Engineer: The target is the SAV-6107-like HEPN domain-containing protein from Longimicrobium, possibly just one domain of it: MNERINALIQMGRLVAHEAPDEEIAGVWENAVEAWTDASLTIRSANRRLTSAYDAGRIAVLAVVRAANLRVRAQNHHEVTLATAGLLAGGELQGMLQEFQALRLERVQIEYGWRTRASAADVERATAAVGGIMKLAAGWISTRRPLVVLVRLP

The starting nanobody, numbered sequentially along its chain, is: QVQLQESGGGLVQAGGSLRLSCAASRSDVRFNVANWYRQPPGMQRELVATIDFVDLTIYADSVKGRFTISRDRARNTVYLQMNSLKPEDTGVYYCNADLFFRGTYKVYEYWGQGTQVTVSS

This is the structural model for those sequences.
């Protein structure tokens, strides 16, 4: 067990959680639903951007759940990303760093000093999230080979 | 080649403050996990604080409430703000980090050379 993961458990920010295969599959399905929503061109760029970030967040949560961990923290999002990066390492960890950078840019849009997301913002987010979801699905399938993951459209 | 450069050490009276900086020498790397260690005179190196890529922080009990680890992503720099300094905080402070290389998505560990902090009574 990674020492940082152990520290988060001792701080009460992560807890052990025996996750059935169906639970992991269900979490993943929610990520795919958000991903699908981000692809709906009839929605505003702001809503598509939010859906893309939700897809990435939920996909990363499925990684944490597949390791039989649950996040219990006020900064749930950050603990989820940090934990998934420590679990998977490698390319996924690197992509999560880029995802966090994009998330910080989204704060500017949501808190109102930028009035609209651009089409370029949506394309950057969907490209990053698509890559994250592909790697996350691969990691989950290797660790939990009986989990049936809904395919990305 | 990547190097970690510490700065901001020096001599300060008890109750004073110092801010240490640790900068990565290349713009194509980012801090994955950054740590401050210190080595008091005649003692072994000990962890002081750690921060990761999502700004989650952990502190040694001896510095909790007095020290703050932070980062500036634009300057690619990690800081240690040290307030209410005590003589027992005296030592060489080392920056240690896992640096993420953007082109390859690989992570490697680096150590700085250290910076002296001396707190007089």
């Amino acid at each position: 067990m990674n020492e940082r993961i152990n520290a988060l458990i001792q701080m009460g920010r992560l807890v052990a959680h025996e996750a059935p295969d169906e639970e992991i599959a269900g979490v993943w399905e929610n990520a795919v639903e958000a991903w699908t929503d981000a692809s709906l061109t009839i929605r505003s760029a702001n809503r598509r951007l939010t859906s893309a970030y939700d897809a990435g967040r939920i996909a990363v949560l499925a990684v944490v759940r597949a390791a039989n961990l649950r996040v219990r923290a006020q900064n749930h999002h950050e603990v989820t990303l940090a934990t998934a990066g420590l679990l998977a390492g490698g390319e996924l960890q690197g992509m999560l760093q880029e995802f966090q950078a994009l998330r910080l840019e989204r704060v500017q849009i949501e808190y109102g000093w930028r009035t609209r997301a651009s089409a370029a913002d949506v394309e950057r987010a969907t490209a990053a999230v698509g890559g994250i979801m592909k790697l996350a699905a691969g990691w989950i399938s290797t660790r939990r080979p009986l989990v049936v993951l809904v395919r990305l459209p | 080649q990547v190097q970690l450069q510490e700065s901001g050490g020096g001599l300060v009276q008890a109750g004073g403050s110092l801010r240490l900086s640790c900068a990565a020498s290349r713009s194509d790397v980012r801090f994955n996990v950054a740590n401050w260690y210190r080595q008091p005179p005649g003692m072994q190196r000990e962890l002081v604080a750690t921060i990761d890529f999502v700004d989650l922080t952990i502190y040694a009990d001896s510095v909790k409430g007095r020290f703050t680890i932070s980062r500036d992503r634009a300057r690619n720099t990690v800081y240690l703000q040290m307030n209410s300094l005590k003589p027992e905080d005296t030592g060489v402070y080392y920056c240690n980090a896992d640096l993420f290389f953007r082109g390859t998505y690989k992570v490697y560990e680096y150590w700085g050379q250290g910076t002296q902090v001396t707190v007089s009574s």

Analyst: All structures and outcomes here are computational predictions, not measurements.

Engineer: The first candidate is I58V. The binder's Ile58, in CDR2, rests against target Ala7. Would it tighten or loosen the grip?

Analyst: Loosen it, by prediction. The binder no longer settles into a reliable pose. Valine is one carbon shorter and may not reach the target helix as well.

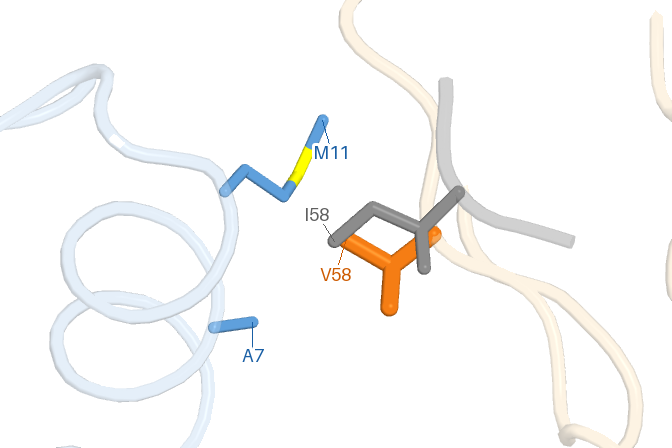
I58V near target Ala7 and Met11, with the old side chain gray, the new one orange and target residues blue. The close-ups each come from a single predicted structure, whose polar contacts are dashed; the text follows the consensus of the predictions, so the two can differ.

Engineer: Explain what I58W+Y105V does. Ile58 touches target Ala7, while Tyr105 in CDR3 lies against target Glu91, Gly94 and Met95.

Analyst: It impairs predicted binding and leaves the pose uncertain. Tryptophan may be too bulky, or valine may cover less helix than a flat ring, but the effects can't be separated.

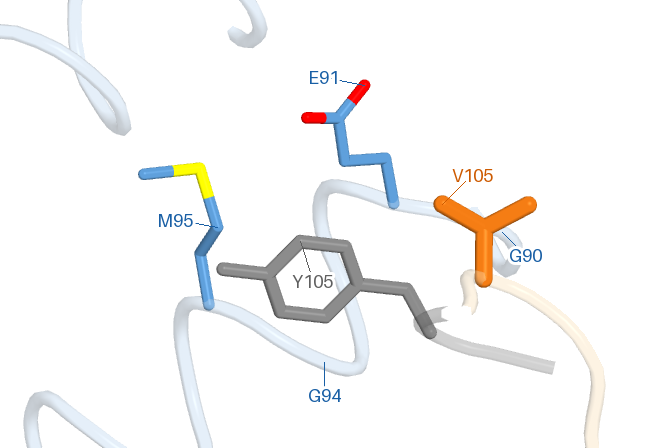
Y105V laid onto the earlier design's pose, with target Gly90, Glu91, Gly94 and Met95.

Engineer: In CDR2, Phe53 nestles among target Leu81, Ala82, Leu96, Gln97 and Gln100. Is F53A a help, a hindrance or neither?

Analyst: A predicted hindrance. No dependable binding arrangement emerges. A methyl group probably leaves empty the largely nonpolar hollow that the ring fills.

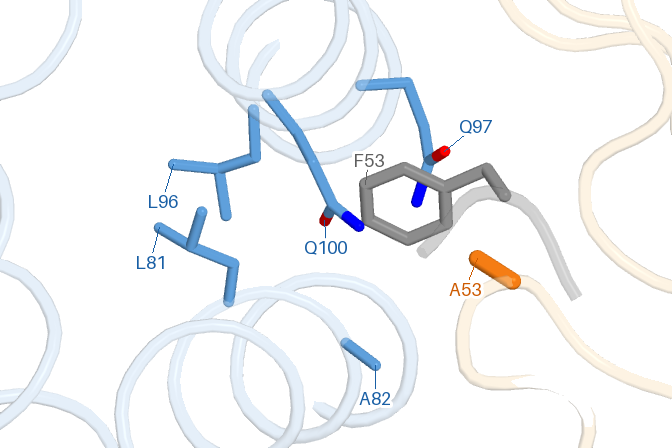
F53A with target Leu81, Ala82, Leu96, Gln97 and Gln100.

Engineer: Asn32 in CDR1 hydrogen-bonds to target Gln97. Which way does N32S shift affinity?

Analyst: Upward; affinity likely rises, and this becomes the baseline. Ser32 bonds to both target Gln93 and Gln97, and the backbone of binder Phe31 also bonds to Gln97. The small hydroxyl side chain seems to fit the glutamines better, although binder Arg30 loses its salt bridge to target Glu98.

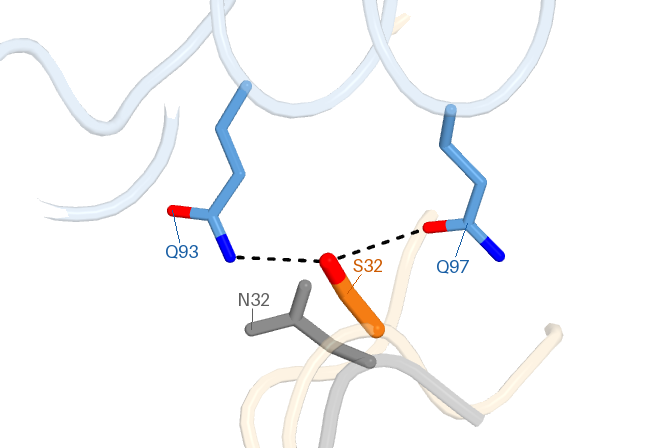
N32S with target Gln93 and Gln97.

Engineer: Would F53M tighten or loosen the grip? Phe53 still occupies the hollow by target Leu81 and Leu96.

Analyst: Loosen it greatly, the prediction says, with no trustworthy pose. Methionine is hydrophobic but flexible, so the site probably needs the ring's broad, rigid shape.

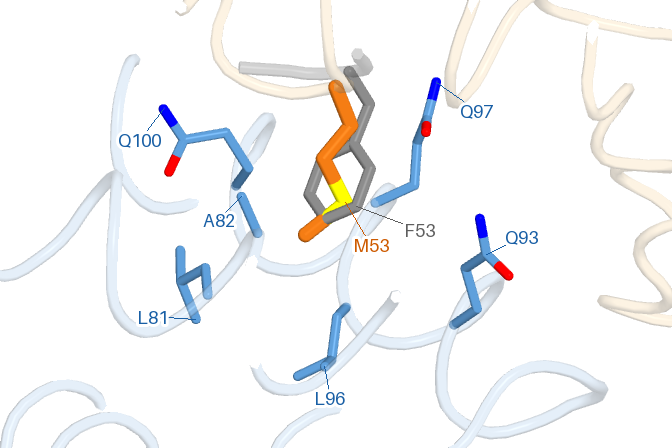
F53M with target Leu81, Ala82, Gln93, Leu96, Gln97 and Gln100.

Engineer: Lys106 in CDR3 has no lasting contact with the target. What does K106D do?

Analyst: It impairs modelled binding. Aspartate makes no lasting contact either, so contacts don't explain this. Added negative charge may be unwelcome near target Glu91 and Glu98.

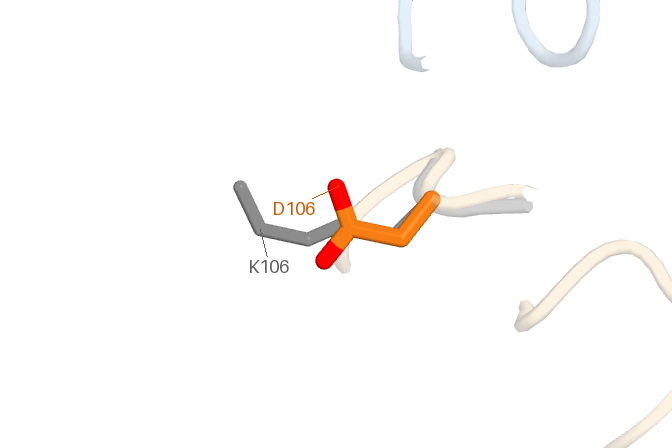
K106D, with no target residue close enough to draw.

Engineer: What's your verdict on F100K? Phe100 in CDR3 leans on target Gly94, Gln97 and Glu98.

Analyst: A large predicted help, making it the new baseline. Lys100 keeps those contacts and adds a salt bridge to Glu98, so it probably supplies both packing and a complementary charge. Binder Tyr105 and Val107 also gain contacts along that helix, while binder Thr50 and Asp52 lose their polar links to target Arg4.

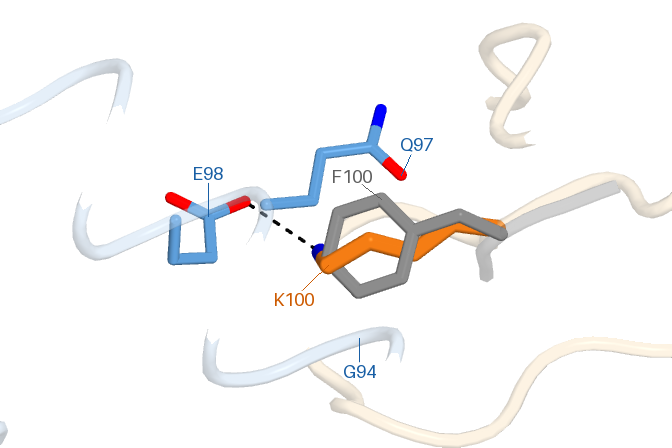
F100K with target Gly94, Gln97 and Glu98.

Engineer: Predict the direction for S32T+I58A. Ser32 bonds to target Gln93 and Gln97; Ile58 now touches target Arg4, Ala7 and Leu8.

Analyst: Downward; affinity likely drops. Thr32 touches both glutamines but bonds only to Gln97, and Ala58 trades isoleucine's contacts for target Met11. Either loss could be responsible, despite new contacts elsewhere.

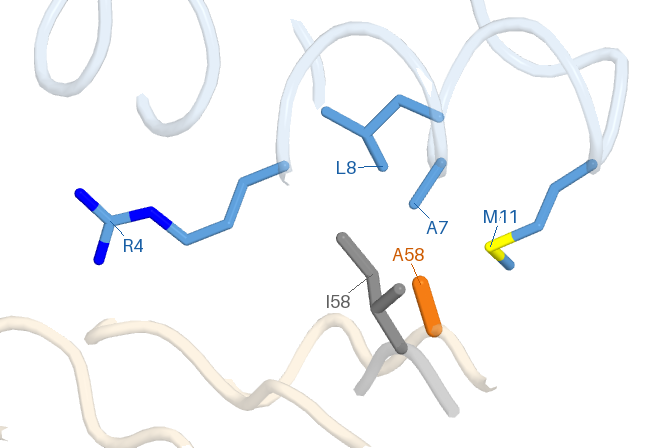
I58A with target Arg4, Ala7, Leu8 and Met11.

Engineer: Phe101 in CDR3 doesn't consistently touch the target. Would F101W tighten or loosen the grip?

Analyst: Neither, likely. Tryptophan finds no steady partner either, so its extra surface seems to go unused. The baseline stays.

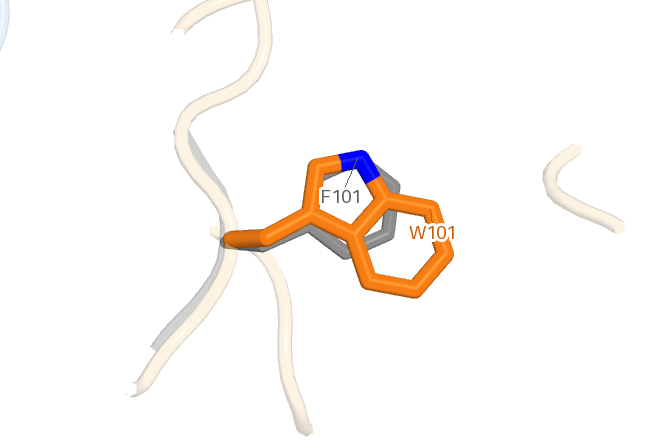
F101W, with no target residue within drawing range.

Engineer: Explain D52T+T57L, both in CDR2. Asp52 only grazes target Ala82, and Thr57 just brushes target Met11.

Analyst: It enhances predicted binding, and both edits join the baseline. Thr52 sits against Ala82, while Leu57 still hardly reaches Met11. Binder Val33 gains target Leu86, and binder Phe53 swaps target Gln100 for Gln93. Uncharged threonine plausibly suits this nonpolar spot better, but neither edit is tested alone.

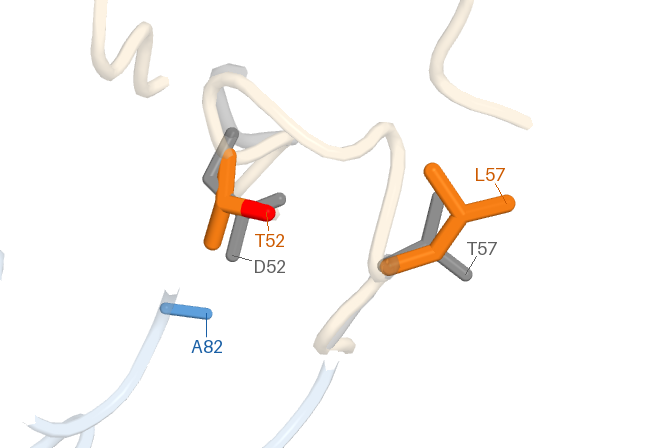
D52T+T57L with target Ala82.

Engineer: Is S32F a help, a hindrance or neither? Ser32 holds its hydrogen bonds to target Gln93 and Gln97.

Analyst: A major hindrance in the prediction. The ring touches both glutamines and target Gly85 but cannot make serine's bonds. Binder Phe53 also loses contact with Gln93, perhaps through crowding.

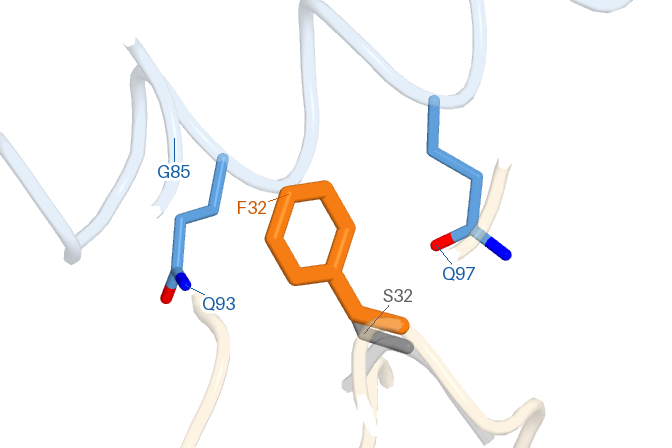
S32F with target Gly85, Gln93 and Gln97.

Engineer: Lys106 now skims target Glu91. Which way does K106S shift affinity?

Analyst: Neither direction; affinity is likely about unchanged, so lysine stays. Serine has no regular contact. This suggests that aspartate's earlier cost comes more from adding negative charge than from removing lysine.

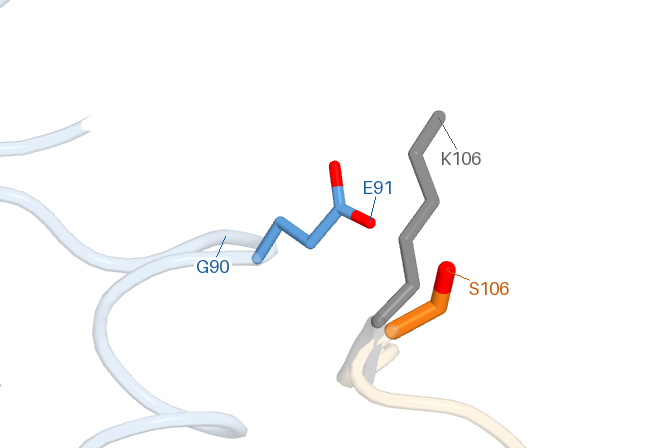
K106S with target Gly90 and Glu91.

Engineer: Would F53Q tighten or loosen the grip? Phe53 now meets target Leu81, Gln93, Leu96 and Gln97.

Analyst: Loosen it, as modelled. Gln53 hydrogen-bonds to the backbone of Leu81 and touches both glutamines, but loses Leu96. The bond apparently can't replace the ring's hydrophobic packing.

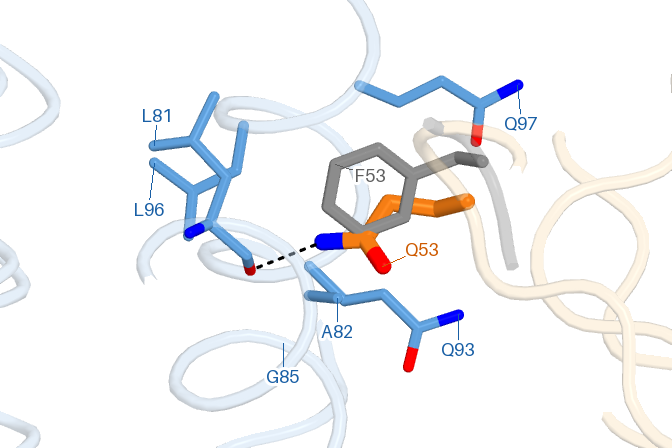
F53Q with target Leu81, Ala82, Gly85, Gln93, Leu96 and Gln97.

Engineer: What does F101W do on the present baseline, where Phe101 still lacks a steady target contact?

Analyst: It leaves predicted binding essentially unchanged and isn't kept. Again the larger ring finds nothing to hold.

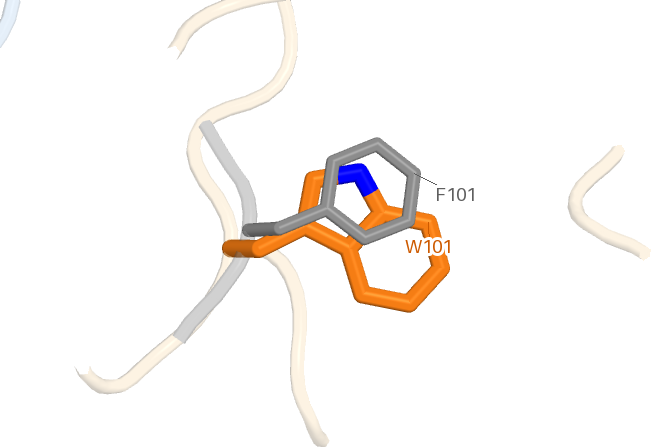
F101W, with no target residue near enough to show.

Engineer: What's your verdict on L57M? Leu57 makes only glancing contact with target Met11.

Analyst: Neither help nor hindrance, by prediction, so leucine remains. Methionine is just as marginal against Met11, which probably explains why the swap matters little.

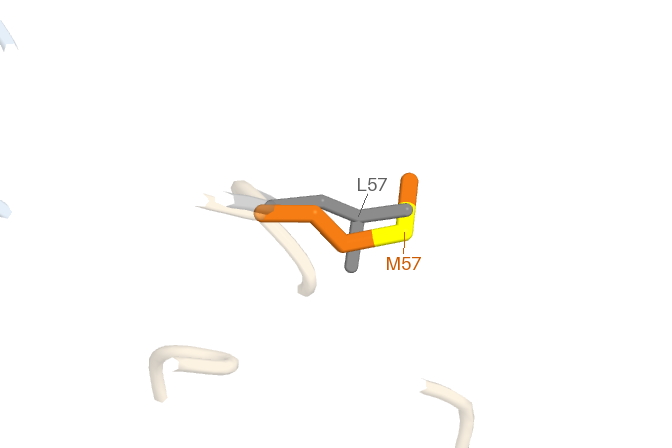
L57M, with no target residue close enough to draw.

Engineer: Predict the direction for K100Y. Lys100 lies against target Gly94 and forms a salt bridge with target Glu98.

Analyst: Downward; affinity likely drops. Tyr100 touches and hydrogen-bonds to target Gln97, but the salt bridge goes, as does binder Phe31's backbone bond to Gln97. With phenylalanine also trailing lysine, charge seems to matter more here than a ring.

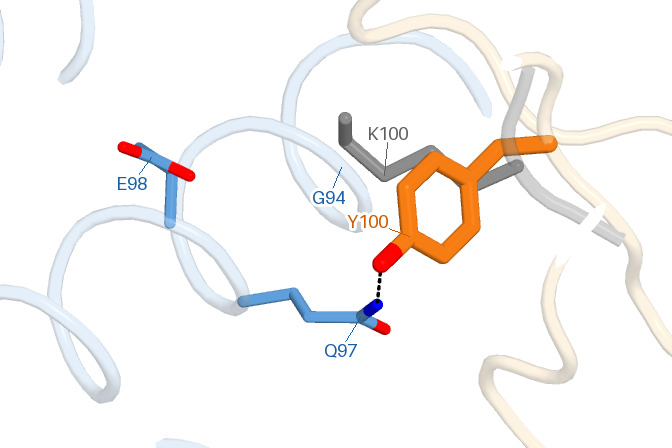
K100Y with target Gly94, Gln97 and Glu98.

Engineer: Which design is best overall?

Analyst: The one carrying N32S+D52T+T57L+F100K. It has a confidently modelled interface and is predicted to bind far better than the start: QVQLQESGGGLVQAGGSLRLSCAASRSDVRFSVANWYRQPPGMQRELVATITFVDLLIYADSVKGRFTISRDRARNTVYLQMNSLKPEDTGVYYCNADLKFRGTYKVYEYWGQGTQVTVSS

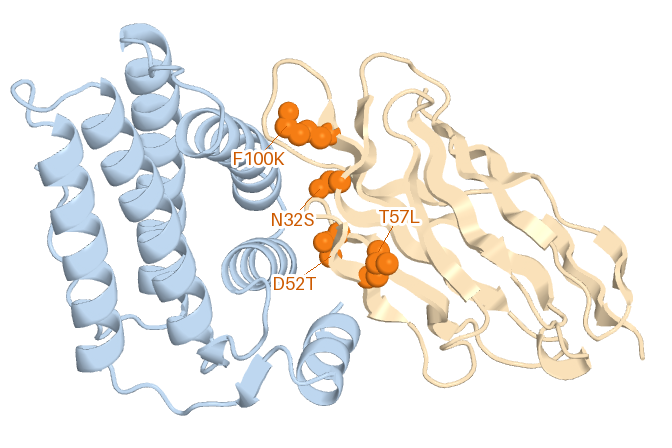
The final complex, with the target pale blue, the binder pale orange and side chains that differ from the start as orange spheres.

Engineer: What does this target want from a binder?

Analyst: The predictions favor hydrophobic packing beside well-placed polar contacts. On the binder, they favor phenylalanine at 53 against target Leu81 and Leu96, small hydrogen-bonding serine at 32 for target Gln93 and Gln97, and positively charged lysine at 100 for target Glu98.

They also support isoleucine at 58 against target Arg4 and Leu8. Threonine at 52 and tyrosine at 105 belong to the best interface, though they are only tested in paired edits. Binder Val54 and Leu56 add packing around target Glu78 to Ala82 but are never varied.

The predictions argue against replacing the ring at 53 with a small, flexible or polar side chain, shortening 58, putting a ring at 32 or 100, or placing aspartate at 106. Swapping one large hydrophobic residue for another at peripheral positions 57 and 101 is expected to change little.